The chemical problem is to cover a largely helical surface on which aromatic and aliphatic side chains lie among charges of both signs, without stranding polar groups away from water. The target is a HEAT repeat domain-containing protein from Methanoregulaceae, possibly just one domain of it, and the binder is an antibody Fv. Every structure and effect on binding here is computed by a structure prediction model, not measured.

Target: MNAGLDHPGEGSSYEQWRTASEMEKEGRSAVAVLIHNLHSDDKWDRIAAADALGNIGDRNTTGPLAKLMLDRDHDVRFATAVALGKLGGATAMQALEQASRDSNHYVRLAAEEALSRLKDGLES

Starting design: VH: QVQLVESGGGVVQPGRSLRLSCAASGFTFSDYFMHWVRQAPGKGLEWVALIYGSSGRAYYSDSVKGRFTISRDNSKNTLYLQLKSLRPDDTAVYYCVGKRNYYSREALDHWGQGTLVTVSS VL: DIQMTQSPSSLSASIGDRVTITCRASRHIGDDLNWYQHKPGRAPKLLIYEASNLQAGVPSRFSGSGSGTDFTFTISSLQPEDFATYYCQQDGPDGVAFGGGTKVDIK

A model of the two together, with the target as the first chain:
Amino acid sequence: MNAGLDHPGEGSSYEQWRTASEMEKEGRSAVAVLIHNLHSDDKWDRIAAADALGNIGDRNTTGPLAKLMLDRDHDVRFATAVALGKLGGATAMQALEQASRDSNHYVRLAAEEALSRLKDGLES
Amino acid sequence: QVQLVESGGGVVQPGRSLRLSCAASGFTFSDYFMHWVRQAPGKGLEWVALIYGSSGRAYYSDSVKGRFTISRDNSKNTLYLQLKSLRPDDTAVYYCVGKRNYYSREALDHWGQGTLVTVSS
Amino acid sequence: DIQMTQSPSSLSASIGDRVTITCRASRHIGDDLNWYQHKPGRAPKLLIYEASNLQAGVPSRFSGSGSGTDFTFTISSLQPEDFATYYCQQDGPDGVAFGGGTKVDIK
Repeated sequence: MNAGLDHPGEGSSYEQWRTASEMEKEGRSAVAVLIHNLHSDDKWDRIAAADALGNIGDRNTTGPLAKLMLDRDHDVRFATAVALGKLGGATAMQALEQASRDSNHYVRLAAEEALSRLKDGLES
Repeated sequence: QVQLVESGGGVVQPGRSLRLSCAASGFTFSDYFMHWVRQAPGKGLEWVALIYGSSGRAYYSDSVKGRFTISRDNSKNTLYLQLKSLRPDDTAVYYCVGKRNYYSREALDHWGQGTLVTVSS
Repeated sequence: DIQMTQSPSSLSASIGDRVTITCRASRHIGDDLNWYQHKPGRAPKLLIYEASNLQAGVPSRFSGSGSGTDFTFTISSLQPEDFATYYCQQDGPDGVAFGGGTKVDIK
């Protein structure tokens, strides 16, 4: 969000958040568009898409999200680790194990929290 | 309205223990990275510890590793710091700090007013 | 732990002066550097995040620049409410660390 605004304002960042949030409500029908947005030059598009895909829960999106763990921006990697933790499955766990060794400590914490929850669910 | 309220500070002898609490309200506590930051009298700010999630994973400054334990209870919106083996140079005002960068383009940074810990013979 | 060397430790300035504070990290931290204002009896207030981004509600006379190891914080025209202690804070891959602080006093 832009600093200092009561409402995010009329900028492109507001439109991006509103659009991803609306696609999340549409569920699986928006998955192809959200996967495309994972490749946007704007980091906020990539973050919003990762968040929406994690909430939708379509495990077919785990592969694209696992690749996003290589993103240059640690905020994107953080959002991706959270989304992978929501999706689960073997591919997500493998990506999260790599993320537990991320150079950024917030990403490592998110990955380890996600792994702990997924391993607890697997063993229960 | 966002609020962080620390408690549990006081005067203790060296070698003793204290437990600090921080009650949070006005935001989604479980989404936040939670920190303790301290300031000794007449000195600057010093980061102490960081925790995220419920798994108990945490990072500590070298000055407190092995002596302090940070923890949180998301069901009670409460952050804790267990201070063990206290030394006089642990005397400080201890601040509870919440940070959320992931869900916002702007840094969200909430600070409590602090609680004083005095370690003296 | 990363060491943050902040200078000067104190300075005296008049209203309207340009104030410049520097911060050096002991190793490369990209742009993971924040600037805080701290007044006695109050919680620290975030002014600048990620080296150069102005926090919401912070006046535009405050600015930050730099990346890697060398960072600069500037108040373009000092106002009466700006007399405070300022801290840089690294929040990057090796953890969190504050600089030693710079006290800005009235000349």

Numbering runs sequentially along each chain. Antibody residues are labelled VH or VL, and unlabelled residues belong to the target. Each trial mutates the baseline, the best design so far.

## Trial 1

Problem: VL D91V removes a charge from CDR-L3. The starting design has no reliable placement, so the aspartate has no known partners. What does valine do?

Solution: It is predicted to destabilize the complex. The placement stays uncertain, leaving no contacts to explain why.

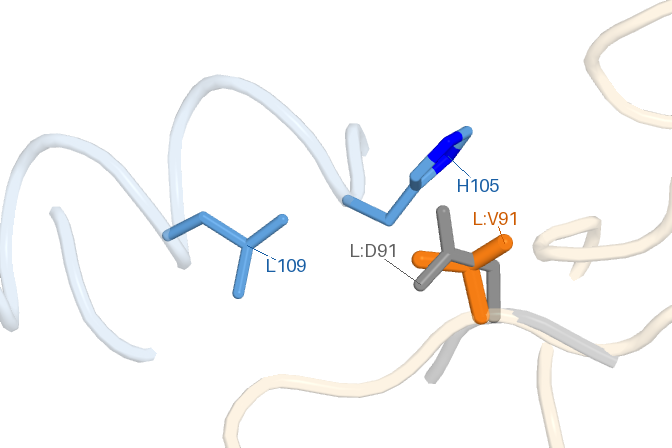
VL D91V near target H105 and L109, with the old binder overlaid on the new pose, the old side chain gray, the new one orange and target residues blue. Here and below, any dashes link polar atoms that lie close in one sampled model; only those that persist from model to model count as bonds in the text.

## Trial 2

Problem: VL G95Q adds a polar side chain to CDR-L3, where the glycine's contacts are likewise unknown. Does it help?

Solution: It is expected to hurt. Glutamine permits fewer backbone shapes than glycine, but without a dependable pose the cause is unclear.

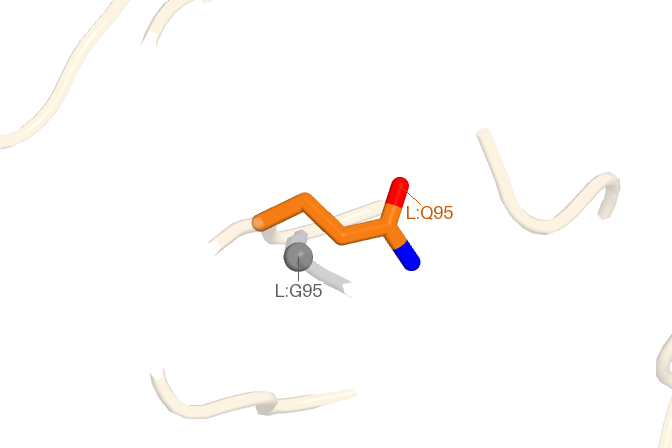
VL G95Q, with the old binder overlaid on the new pose and no target residue near enough to draw.

## Trial 3

Problem: VH Y52F takes the hydroxyl off a CDR-H2 tyrosine whose partners are unresolved. Is the ring enough?

Solution: The mutation is predicted to destabilize the complex. The hydroxyl may matter, though no trustworthy contacts show how.

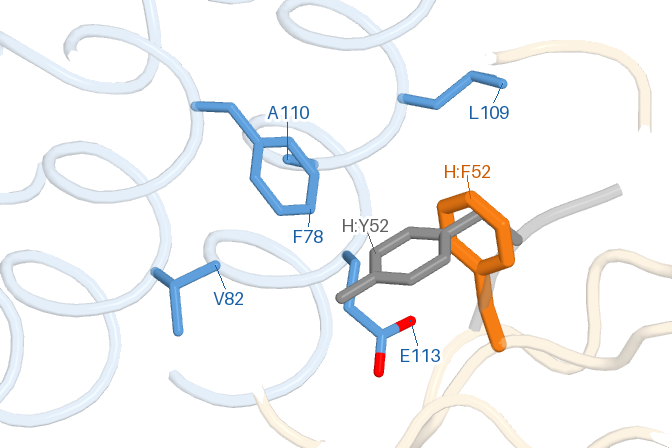
VH Y52F with target F78, V82, L109, A110 and E113.

## Trial 4

Problem: VH Y52I replaces the same tyrosine with a branched aliphatic side chain. How does that fare?

Solution: This too is expected to hurt, and the binding mode remains unsettled. Tyrosine outranks both less polar replacements.

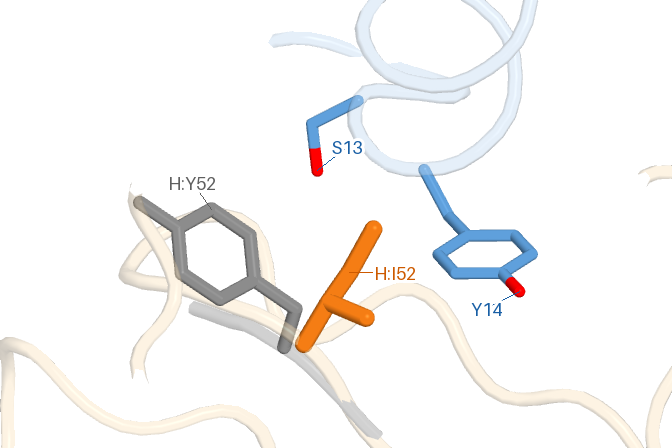
VH Y52I near target S13 and Y14, with the old binder overlaid on the new pose.

## Trial 5

Problem: VH Y59E turns another CDR-H2 tyrosine, also without assigned contacts, into an acid. What follows?

Solution: It is predicted to stabilize the complex greatly and becomes the baseline. A credible pose emerges, with VH E59 lying against H105 and hydrogen bonding to it. Carboxylates pair well with histidine, so this contact plausibly anchors the antibody.

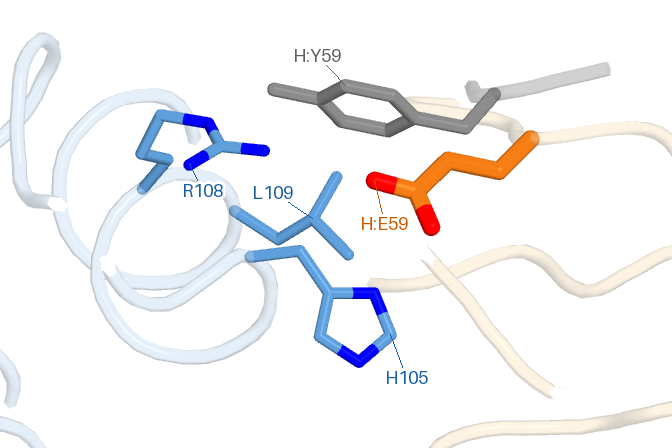
VH Y59E with target H105, R108 and L109.

## Trial 6

Problem: VH L50M lengthens a CDR-H2 side chain that only grazes H105, Y106 and L109. What does extra reach do?

Solution: It is expected to hurt. Methionine presses against all three, and the VH Y103 backbone gains a hydrogen bond to W17, but the pose moves. The longer side chain may push the partners out of a better fit.

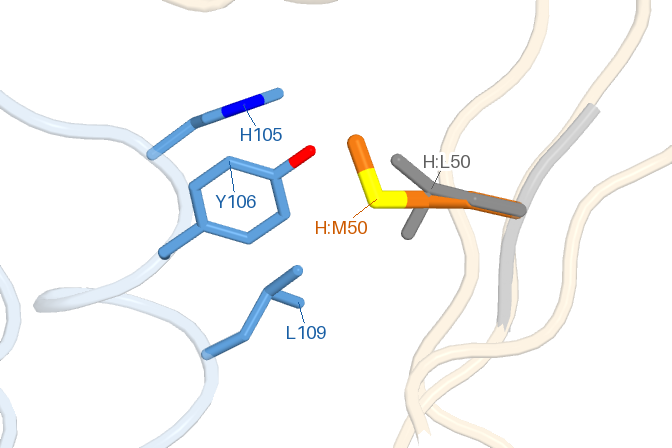
VH L50M with target H105, Y106 and L109.

## Trial 7

Problem: VH Y103D puts an acid in CDR-H3, where tyrosine rests on W17, I47, F78 and A79. How does the complex respond?

Solution: The prediction is that it is destabilized. Aspartate touches only W44, and new packing by VH H35 and VH L50 does not compensate. A short, charged side chain probably covers this nonpolar patch poorly.

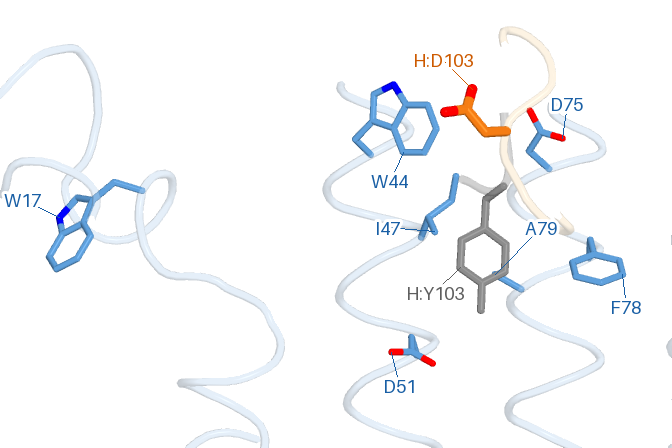
VH Y103D with target residues including W17, W44, I47, F78 and A79.

## Trial 8

Problem: VH S55R replaces a CDR-H2 serine that hydrogen bonds to E113 through both backbone and side chain. Is arginine a good trade?

Solution: It is expected to help, and is carried forward. Arginine keeps the backbone bond, lies along E113, S116, R117 and D120, hydrogen bonds to S116 and forms a salt bridge with D120. Its length and charge seem suited to this acidic stretch of helix. Elsewhere, VL D94 gains a salt bridge with R108.

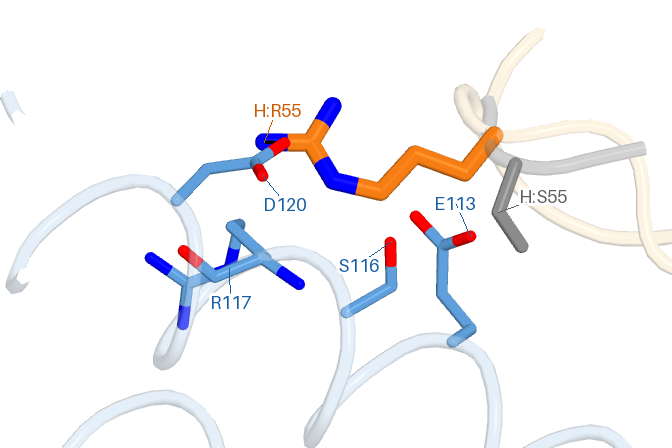
VH S55R with target E113, S116, R117 and D120.

## Trial 9

Problem: VL P93F introduces an aromatic ring in CDR-L3, where proline brushes S103, N104, H105 and R108. Is the bulk useful?

Solution: The mutation is predicted to destabilize the complex. Phenylalanine merely skims S103, H105 and R108, while VL G95 loses its backbone hydrogen bond to H105. The ring apparently finds no pocket and may disturb the loop.

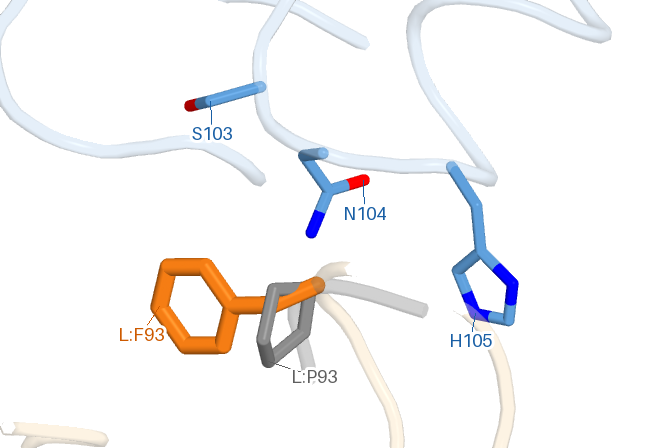
VL P93F with target S103, N104 and H105.

## Trial 10

Problem: VL D91L replaces the CDR-L3 aspartate, now seen hydrogen bonding to H105 and Y106 and lying against the latter. Can similarly sized leucine stand in?

Solution: It is expected to hurt badly, and the antibody no longer has a reliable placement. Like valine earlier, leucine cannot accept hydrogen bonds with its side chain, suggesting that this position needs a polar group.

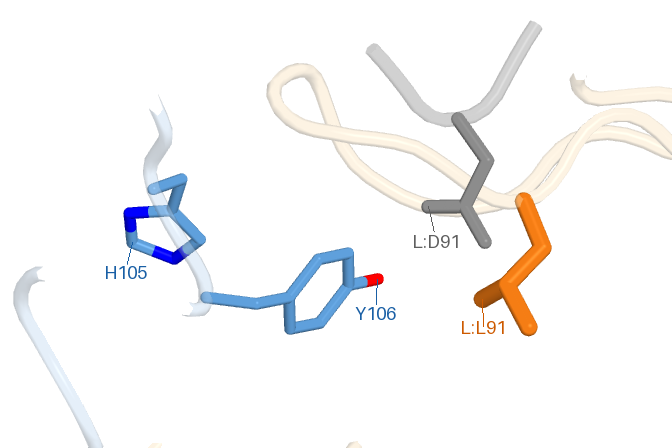
VL D91L with target H105 and Y106.

## Trial 11

Problem: VH G56A adds a methyl group to a CDR-H2 glycine in faint contact with E113. What does it change?

Solution: Alanine is predicted to destabilize the complex. It makes no lasting target contact, and VH E59 packing on H105, the VL D94 salt bridge and the VL G95 hydrogen bond all disappear. The loop may need a backbone shape that favors glycine.

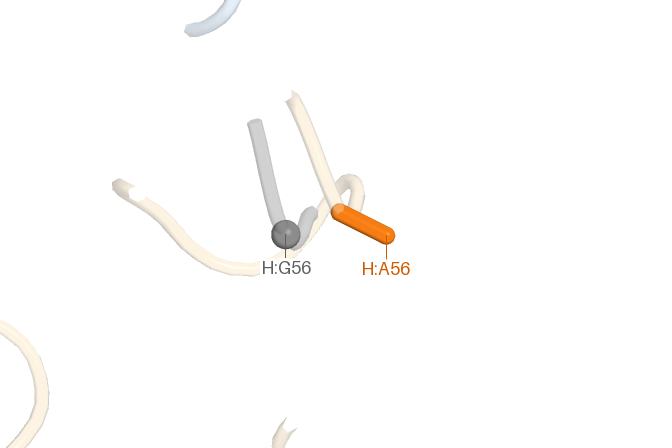
VH G56A, with no target residue near enough to draw.

## Trial 12

Problem: VH R57A shortens a CDR-H2 arginine that lies against E112 and E113 and hydrogen bonds to S116. What is the net effect?

Solution: The mutation is expected to help and joins the baseline. Alanine sits against L109 and E112, and VH L50 now contacts Y106 and L109 more fully, although VH E59 leaves L109. Arginine had no salt bridge here, and removing its bulk may let the surfaces settle together.

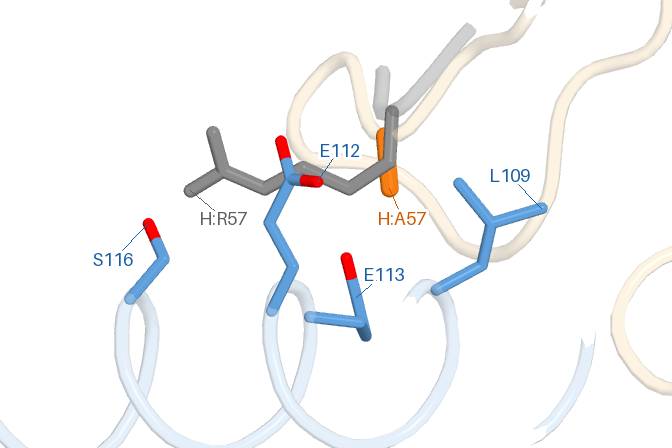
VH R57A with target L109, E112, E113 and S116.

## Trial 13

Problem: VL P93F returns on the new baseline, where the proline forms a backbone-to-backbone hydrogen bond with H105. What happens this time?

Solution: Predicted stability is essentially unchanged, so proline stays. Phenylalanine also bonds to H105 through its backbone, while VL G95 again loses its bond. That loss alone therefore cannot explain the earlier penalty, which seems to depend on context.

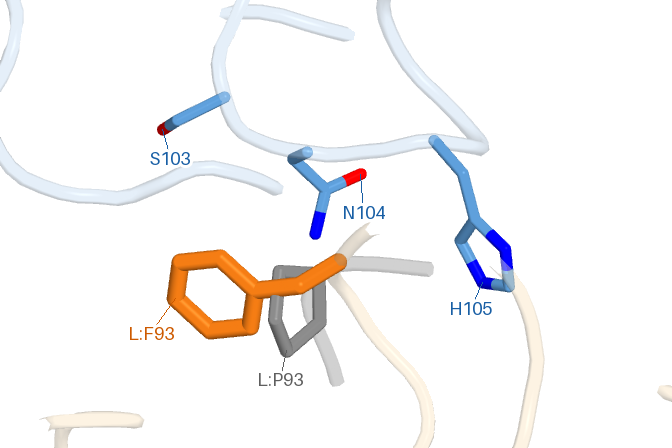
VL P93F with target S103, N104 and H105.

## Trial 14

Problem: VL D94P puts proline in place of the CDR-L3 aspartate that forms a salt bridge with R108. How does the rigid residue fare?

Solution: It is predicted to destabilize the complex severely. A backbone hydrogen bond to R108 replaces the salt bridge, and VL P93 and VL G95 both lose their bonds to H105, despite some new packing. Lost charge and a reshaped loop probably both contribute.

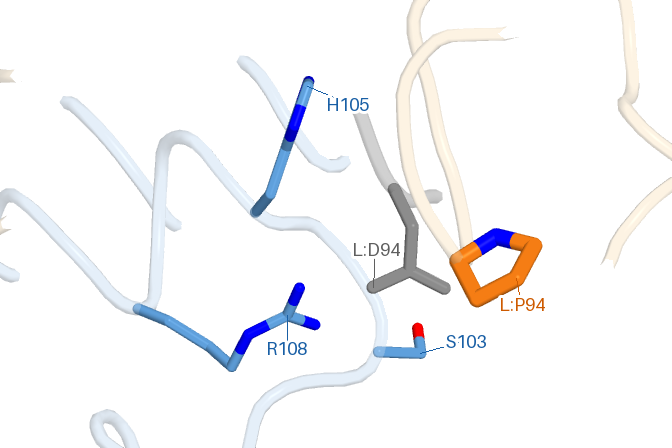
VL D94P with target S103, H105 and R108.

## Trial 15

Problem: VL G92A enlarges a CDR-L3 glycine that lightly touches N104 and H105. Does the methyl group find a use?

Solution: It is expected to hurt. Alanine keeps only the glancing contact with N104. So small a change in contacts explains little, though the loop may prefer glycine's flexibility.

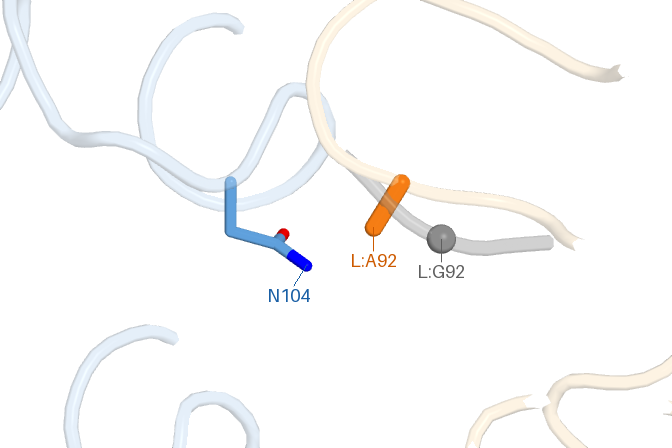
VL G92A with target N104.

## Trial 16

Problem: VH S54R places arginine at a CDR-H2 serine whose backbone hydrogen bonds to E113. What does another positive charge bring?

Solution: It is expected to hurt considerably. The backbone bond survives, but the side chain finds no partner. VH A57 leaves E112, VL P93 loses its bond to H105, and the VL D94 salt bridge breaks. Fitting another arginine beside VH R55 may distort the interface.

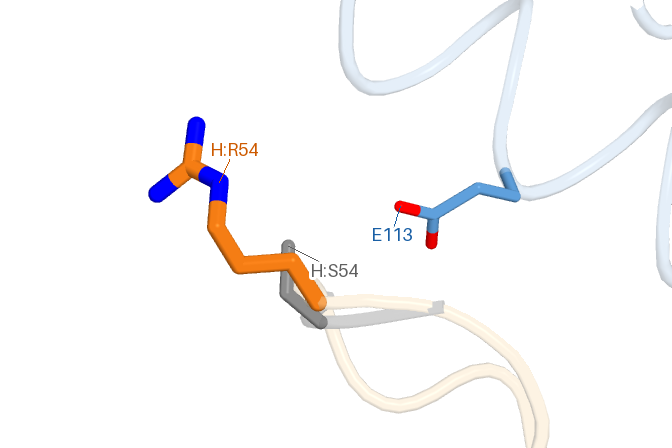
VH S54R with target E113.

## What the target wants

The best design is the baseline from trial 12, carrying VH S55R+R57A+Y59E. It is predicted to form a much more stable complex than the start, with moderate confidence in the interface.

Final design: VH: QVQLVESGGGVVQPGRSLRLSCAASGFTFSDYFMHWVRQAPGKGLEWVALIYGSRGAAEYSDSVKGRFTISRDNSKNTLYLQLKSLRPDDTAVYYCVGKRNYYSREALDHWGQGTLVTVSS VL: DIQMTQSPSSLSASIGDRVTITCRASRHIGDDLNWYQHKPGRAPKLLIYEASNLQAGVPSRFSGSGSGTDFTFTISSLQPEDFATYYCQQDGPDGVAFGGGTKVDIK

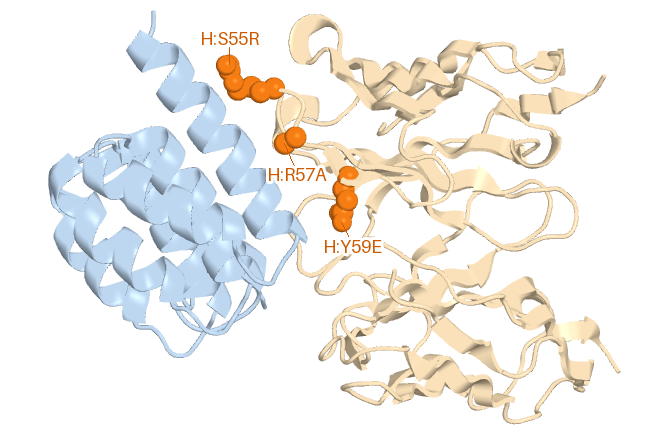
The whole final complex, with the target pale blue, the binder pale orange and side chains that differ from the start as orange spheres.

Around H105, Y106 and R108, the predictions favor acids: VH E59 for the histidine, VL D91 for the tyrosine and VL D94 for the arginine. The backbones of VL P93 and VL G95 add hydrogen bonds to H105.

The nonpolar surface appears to suit aromatic side chains, with VH Y52 on F78, L109 and A110, and VH Y103 on W17. VH F33 and VH Y102 also cover F78, but neither is tested. Leucine is preferred to methionine at VH 50.

Along the helix from E112 to D120, the predictions favor arginine at VH 55, where it reaches D120, and small residues at VH 54, 56 and 57. They argue against adding arginine merely because acids are nearby, making VL 91 nonpolar, putting proline at VL 94 or an acid at VH 103, and enlarging the glycines at VH 56, VL 92 and VL 95.